The target is large ribosomal subunit protein uL18 from Methanococcus maripaludis. Its binding site spans several β-strands, the loops beside them and parts of neighbouring helices.

Target sequence: MAMNAKFRVPFRRRREGKTDFRQRLGLLLSGKPRLVARKSLNNVTAQLMAYDEKGDVVLVSAHSKELVKMGYKGHCGNLPAAYLTGLLLGAKAVKEDVKEAVLDKGLHRATKGAAIFAVLKGALDAGMDIPHGDKIIADEERLNGTHVKNYAESLKEDADAYKKQFSKYLEKGLNPEDLPEHVEELKEKILNL

The starting design is a 63-residue helical minibinder: MEFSEAELDAVEASDAGYNAAVNRRERAAQREVDEEGLEGDEEFNQVFDRYMDELFDRLYARQ

Predicted starting complex, target first:
């Protein structure tokens, strides 16, 4: 039938532009990707990585500075930021139907364990399925910023210490006592993307 | 690191564009630590984050 021949042209260009991408993604997902958390002095990065013959490939990534664009006013390297970055990673991954991952074997590296497990908790809360041990997730008060709120309240009688400790929060117009509510606002924004 | 408006456009347009920019910076960070003889997750993370900070600085300066 002549109509079938017409529908095949231009097969090569479309295949190279779209089909190669879909084939590559399928090959990279043939095993479960690894969840990697990276912490620097100022930021947290959460990534899903797959092995490729040319080295590791990042399939999904979230960086704590993305939270700033969404209105986050807390520190980008603290535990609430790690949780929110993990949540953002998971939201992106679930949107792309990447719902399973395994923790990177490097969980014991020099990065503080609480940050990687904050990222893990965020990814789990976004709907990812990631096997993990029973005991290693940071407590809720550290992930939601209650520990910062409590510390800020403990300093309220010493205005100089309070301003010294929380100057960056105050510059951004966030009282550190409000951090738990602020974290919840960001969590809702991320989950409604 | 070199920036192009096309890369920045792609980052803003899609997750795929963002992931490509991240992958390019992963490779650049690995090359830098290899050339400098740096061995360690912490050293890699600092180099990688510097490249990512540069990306975000450029993206947000466009607004």
């Amino acid at each position: 039938m002549a109509m079938n021949a017409k529908f095949r042209v231009p097969f090569r260009r479309r295949r190279e532009g779209k089909t190669d991408f879909r084939q590559r993604l399928g090959l990279l997902l043939s095993g479960k990707p690894r969840l990697v958390a990276r912490k620097s002095l100022n930021n947290v990065t959460a990534q899903l990585m797959a092995y490729d013959e040319k080295g590791d490939v990042v399939l999904v990534s979230a960086h704590s500075k993305e939270l700033v664009k969404m209105g986050y006013k807390g520190h980008c390297g603290n535990l609430p930021a790690a949780y929110l970055t993990g949540l953002l990673l998971g939201a992106k991954a679930v949107k792309e139907d990447v719902k399973e991952a395994v923790l990177d074997k490097g969980l014991h590296r020099a990065t503080k364990g609480a940050a990687i497990f904050a990222v893990l908790k965020g990814a789990l809360d976004a709907g990812m399925d990631i096997p993990h041990g029973d005991k290693i997730i940071a407590d809720e008060e550290r992930l939601n910023g209650t520990h910062v709120k409590n510390y800020a309240e403990s300093l309220k009688e010493d205005a100089d210490a309070y301003k010294k400790q929380f100057s960056k929060y105050l510059e951004k117009g966030l009282n550190p006592e409000d951090l738990p509510e602020h974290v919840e606002e960001l969590k809702e924004k991320i989950l409604n993307l | 690191m070199e920036f192009s408006e096309a890369e920045l456009d792609a980052v803003e347009a899609s997750d795929a564009g963002y992931n490509a920019a991240v992958n390019r910076r992963e490779r650049a960070a690995q090359r830098e630590v290899d050339e400098e003889g740096l061995e360690g997750d912490e050293e890699f993370n600092q180099v990688f984050d510097r490249y990512m900070d540069e990306l975000f600085d450029r993206l947000y300066a466009r607004q």

The binder's second helix lies along target residues V58 to S61, while its third runs from target R38 past S40, N43 and H63 to K69. All structures and shifts in binding described here come from computation, not from experiment.

## Variant 1: D15E/Y60F

Binder D15 sits near the like-charged target E96, and binder Y60 rests on target K69 while hydrogen bonding to the K65 backbone. The pair is predicted to be tolerated, without gain, so the starting design remains the running best. E15 forms a salt bridge with target K92, and F60 keeps the packing but loses the hydrogen bond. These effects may cancel, or both may be small.

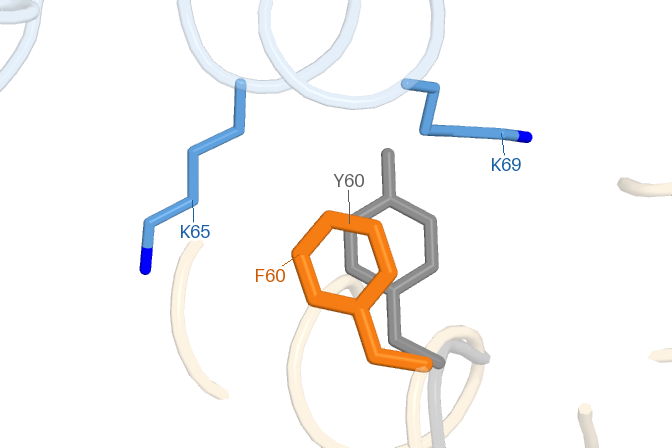
Y60F beside target K65 and K69, with the old binder overlaid on the new pose, the old side chain gray, the new one orange and target residues blue. Dashes in these pictures mark polar contacts in a single prediction; the text goes by what most predictions agree on, which may be fewer bonds.

## Variant 2: V22Q/Q46T

Binder V22 lies against target V58 and S61, and binder Q46 against target S40. Predicted affinity decreases sharply, and the changes are dropped. The binder cannot be placed reliably, so contacts offer no explanation, though glutamine may be too long for the space valine fills.

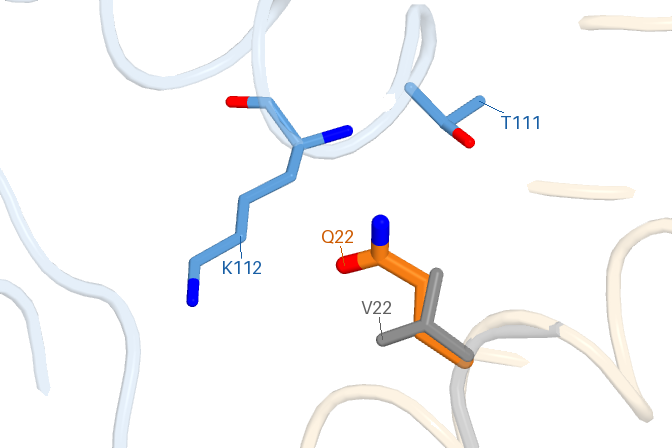
V22Q with target T111 and K112, the old binder overlaid on the new pose.

## Variant 3: D41E/N45E

Binder D41 grazes target R109, while binder N45 leans on target R38. The combination is predicted to be damaging and is set aside. Its pose is too uncertain to show why, but adding negative charge near these arginines is evidently not enough to help.

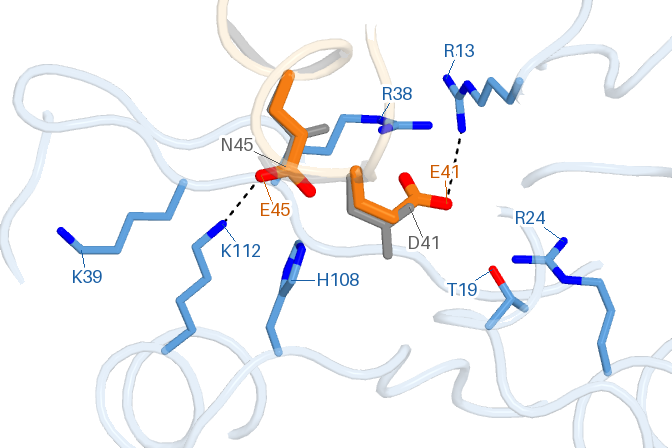
D41E/N45E in overlay, with target residues including R38, K39, H108 and K112.

## Variant 4: E26L/D41E

Binder E26 forms a salt bridge with target R38, hydrogen bonds to Q47 and touches V58; binder D41 only brushes target R109. Predicted affinity increases greatly, making this the running best.

L26 settles against target M49, and E41 makes marginal contact with target A37 and L107. A plausible reading is that nonpolar packing serves better here than a carboxylate, which must shed water to make its bonds. D41E also appears in the unfavorable variant 3, which points toward leucine, but neither change is tested alone.

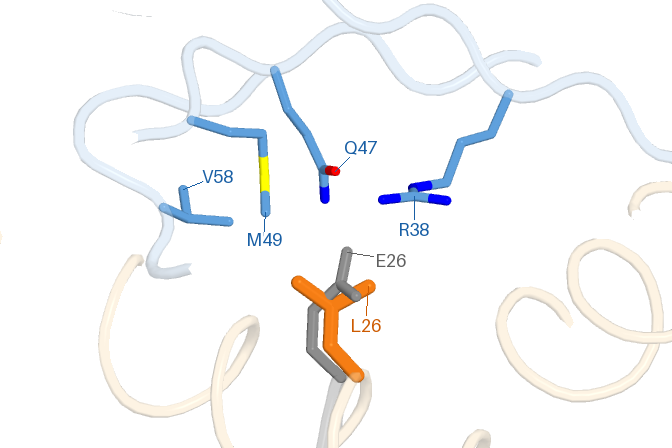
E26L among target R38, Q47, M49 and V58.

## Variant 5: N23Q/V33L

Binder N23 contacts target V57 and V58 and hydrogen bonds to the V58 backbone; binder V33 has no lasting partner. Predicted affinity is essentially unchanged, and the running best stands. The longer Q23 also reaches the backbone of target D56, perhaps at an offsetting cost in flexibility. L33 stays out of the interface.

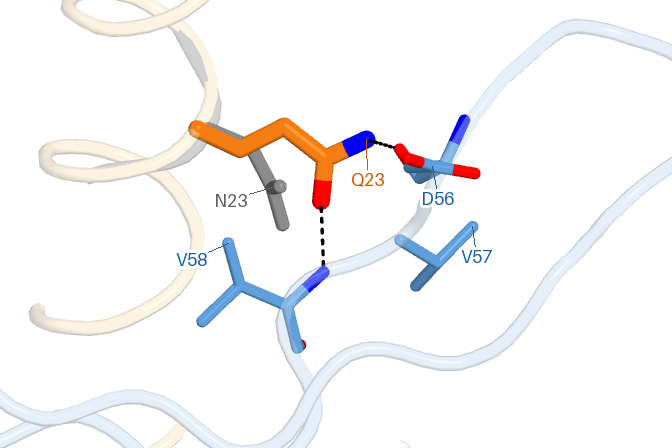
N23Q alongside target D56, V57 and V58.

## Variant 6: Y18N/L26G

Binder Y18 covers target S61 and E66 and hydrogen bonds to the latter, while binder L26 meets target M49. These changes are predicted to be severely damaging and are discarded. N18 hardly reaches target E66 and K92, G26 makes no stable contact, and the pose moves. The loss of two large packing groups is the likely cause, and glycine may also weaken the helix.

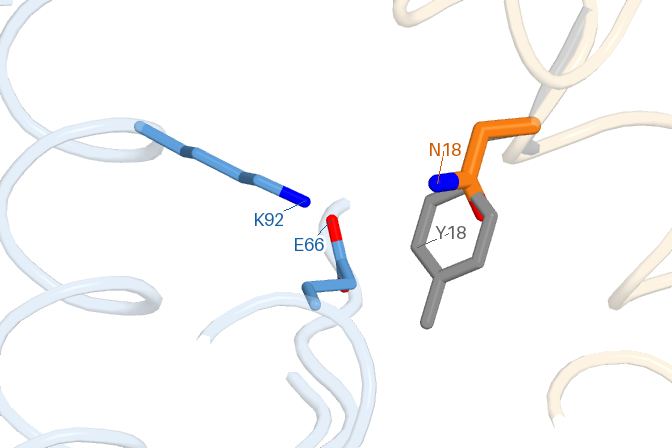
Y18N in overlay, with target E66 and K92.

## Variant 7: N45W/D49N

Binder N45 touches target R38 and bonds to the K39 backbone. Binder D49 hydrogen bonds to target S40, N43 and H63. Predicted affinity decreases, so neither change is kept. In a shifted pose, W45 lies on target V36 and R38, while N49 only skims target R38 and T45. The lost network may need a carboxylate, or the bulky tryptophan may push the helix out of place.

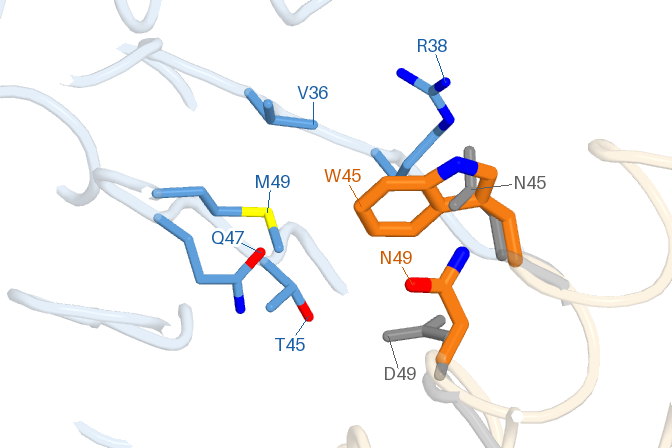
N45W/D49N in overlay, with target V36, R38, T45, Q47 and M49.

## Variant 8: A6E/N23Q

Binder A6, in the first helix, has no persistent contact, and binder N23 holds target V57 and V58. The variant is predicted to be tolerated but does not displace the running best. E6 finds no partner, and Q23 again bonds to the target backbone at D56 and V58, suggesting that the added bond is worth little.

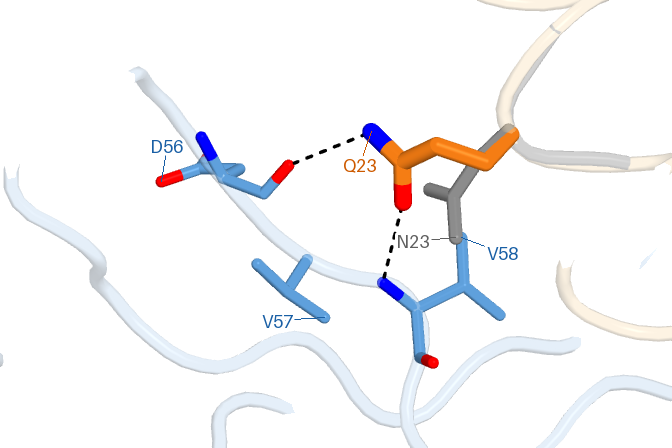
N23Q in overlay, with target D56, V57 and V58.

## Variant 9: Y18H/N19Y

Binder Y18 sits over target S61 and E66, and its neighbour N19 hydrogen bonds to the backbone of target L59. A large decrease in predicted affinity rules the pair out. H18 loses regular contact, while Y19 trades the backbone bond for packing against target V60 and S61. As in variant 6, removing Y18 is a likely cost, although it is not isolated.

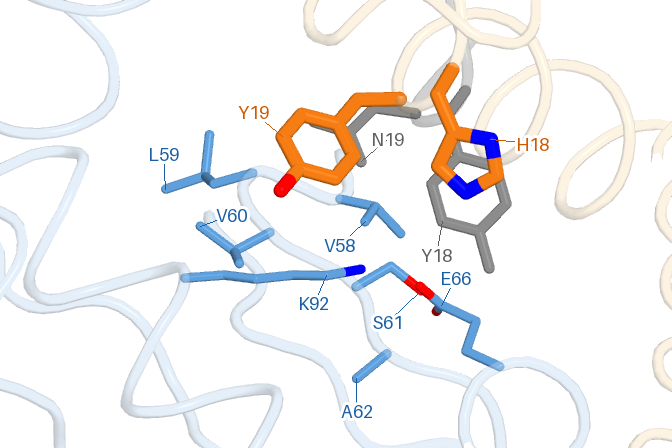
Y18H/N19Y with target V58 to A62, E66 and K92.

## Variant 10: V22Q/D49Q

Binder V22 touches target S61, and binder D49 links target S40, N43 and H63. The result is predicted to be highly damaging and is not carried forward. No dependable pose emerges. Both positions have featured in earlier losses, and the extra length of glutamine could be a problem at either.

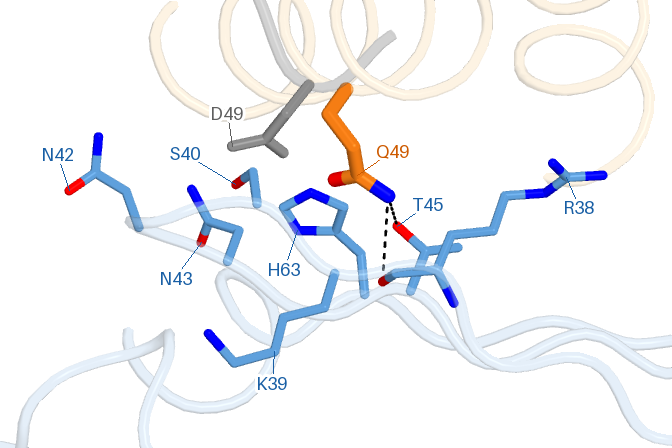
D49Q with target residues including S40, N43 and H63.

## Variant 11: N23Q/L26Q

Binder N23 lies along target V57 and V58, and binder L26 against target M49. Predicted affinity decreases, leaving the running best in place. Q23 makes its familiar backbone bonds, and Q26 exchanges the methionine contact for a hydrogen bond to target Q47. Since N23Q is tolerated elsewhere, L26Q is probably responsible, consistent with a preference for a nonpolar side chain here.

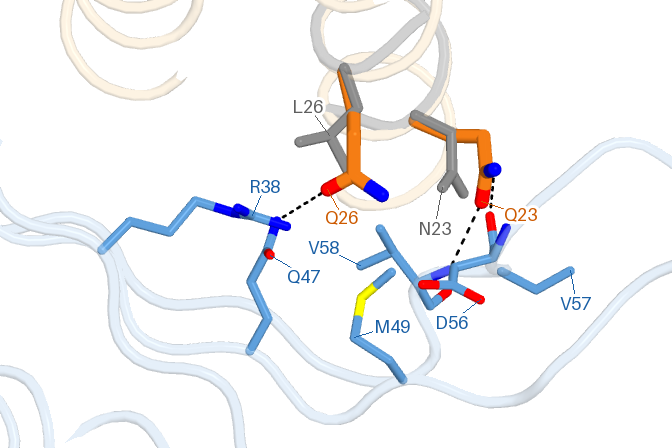
N23Q/L26Q with target R38, Q47, M49 and D56 to V58.

## Variant 12: A16W/N19F

Binder A16 makes no sustained contact, and binder N19 bonds to the target L59 backbone. Predicted affinity holds about level, and the changes are not adopted. W16 reaches target R14, D20, F21 and R24, while F19 lies against target R24 and L59 to S61. The new packing may only repay the loss of the backbone bond and of the contact between binder L26 and target M49.

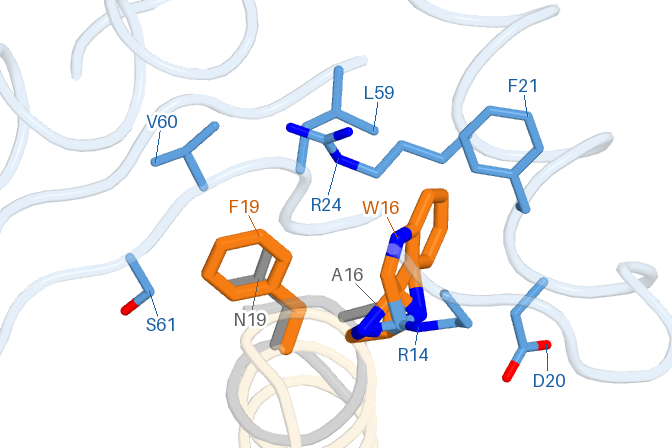
A16W/N19F with target R14, D20, F21, R24 and L59 to S61.

## Variant 13: N23I/Q63W

Binder N23 hydrogen bonds to the target V58 backbone, and the binder's terminal Q63 just reaches target K69. Predicted affinity decreases steeply, and the pair is rejected. With no trustworthy pose, the cause is open. Isoleucine cannot make the side-chain hydrogen bond that asparagine and glutamine share, but the tryptophan could also contribute.

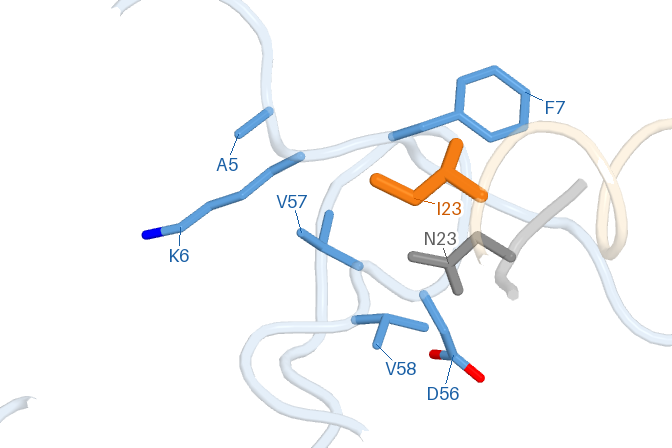
N23I with target A5 to F7 and D56 to V58.

## Variant 14: V22S/D53E

Binder V22 rests on target S61; binder D53 hydrogen bonds to target N43 and forms a salt bridge with K65. The pair is predicted to be advantageous and becomes the running best. S22 bonds to target Q47, and E53 keeps the N43 bond without the salt bridge. Binder N19 adds contacts with target V58 and S61, and binder L26 with target R38. Better overall seating may explain the gain, which cannot be assigned to either change alone.

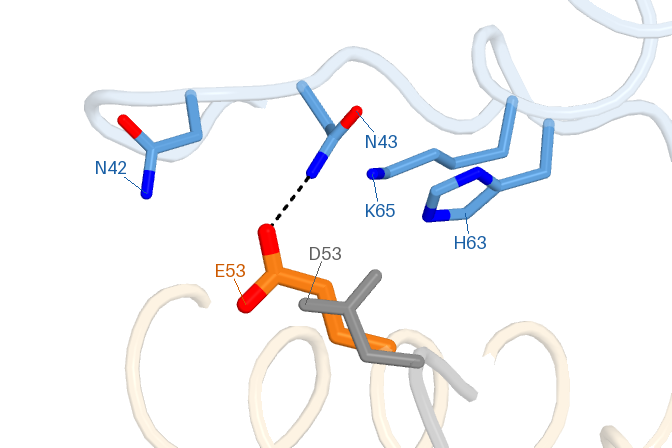
D53E near target N42, N43, H63 and K65.

## Variant 15: S22V/N45D

Binder S22 bonds to target Q47, and binder N45 lies against target R38. Predicted affinity increases slightly, enough to make this the running best. The restored V22 returns to target S61, and binder E53 gains a bond to target N42. D45 keeps its packing and forms salt bridges with target R38 and K112. Charge pairing plausibly helps, though variant 3 suggests that side-chain length or context also matters.

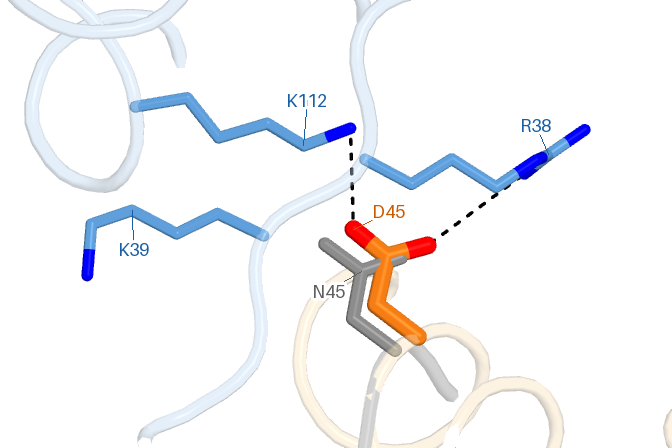
N45D beside target R38, K39 and K112.

## Variant 16: V22S/N23Q

Binder V22 contacts target S61, and binder N23 contacts target V57 and V58. The changes are predicted to be tolerated, with no advantage over the running best, which stays. S22 regains target Q47 and Q23 keeps the V58 backbone bond, while binder D45 loses its salt bridge to target R38. Serine and valine appear roughly interchangeable at position 22.

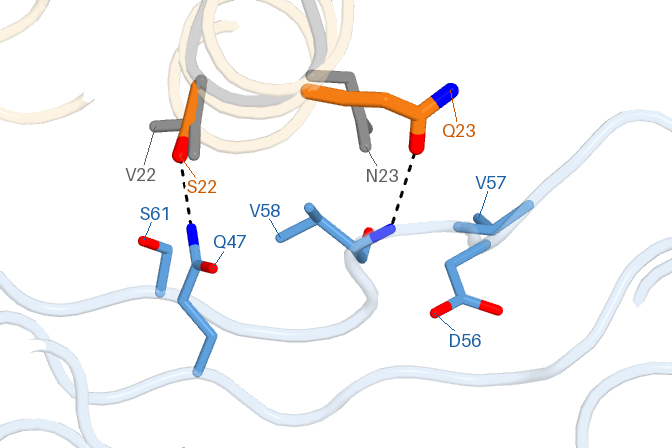
V22S/N23Q with target Q47, D56 to V58 and S61.

## Variant 17: S4T/E41G

Binder S4 lies in a loop with no regular target contact, and binder E41 now hydrogen bonds to the backbone of target L107. The variant is predicted to be strongly damaging and is dropped. Its pose is unresolved. Glycine is the likelier cause, since it removes the bonding side chain and may loosen the third helix.

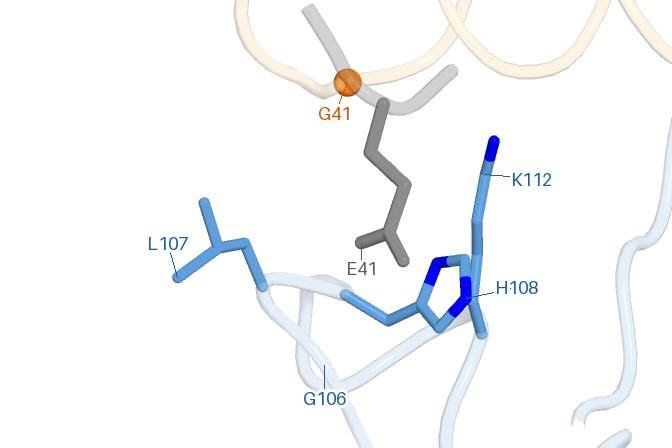
E41G with target G106, L107, H108 and K112.

## The resulting design

The overall best is variant 15, which carries E26L/D41E/N45D/D53E. It is predicted to bind far better than the starting design, and its interface is modelled with confidence.

Final sequence: MEFSEAELDAVEASDAGYNAAVNRRLRAAQREVDEEGLEGEEEFDQVFDRYMEELFDRLYARQ

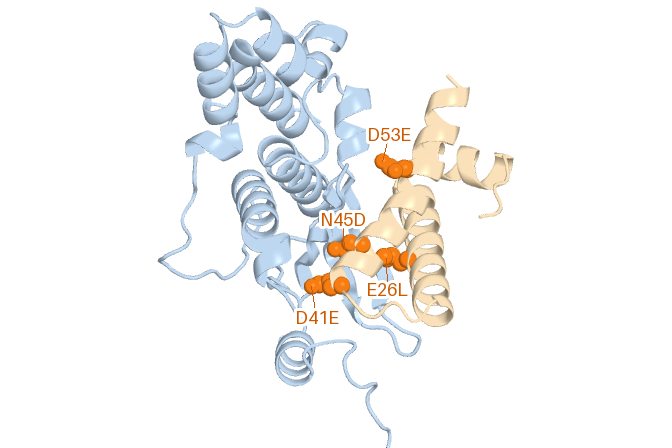
The final complex, with the target pale blue, the binder pale orange and the side chains that differ from the start as orange spheres.

On the binder's second helix, the predictions favor tyrosine at 18 over target S61 and E66, a small valine or serine at 22, an amide at 23 for the target V58 backbone, and leucine at 26 near target M49. Binder N19 bonds to the target L59 backbone, although phenylalanine is tolerated there alongside W16.

On the third helix, they favor acidic side chains: E41 at the target L107 backbone, D45 between target R38 and K112, D49 at target S40, N43 and H63, and E53 at target N42 and N43. Binder F48, M52 and F56 supply packing around them but are never varied.

The predictions argue against glycine at 26 or 41, glutamine at 22 or 26, glutamate or tryptophan at 45, and giving up Y18, D49 or the amide at 23, with the caution that each warning rests on paired changes. Extra contacts alone do not reliably raise predicted affinity; this target appears to favor side chains whose length and polarity preserve the packing and hydrogen bonds around them.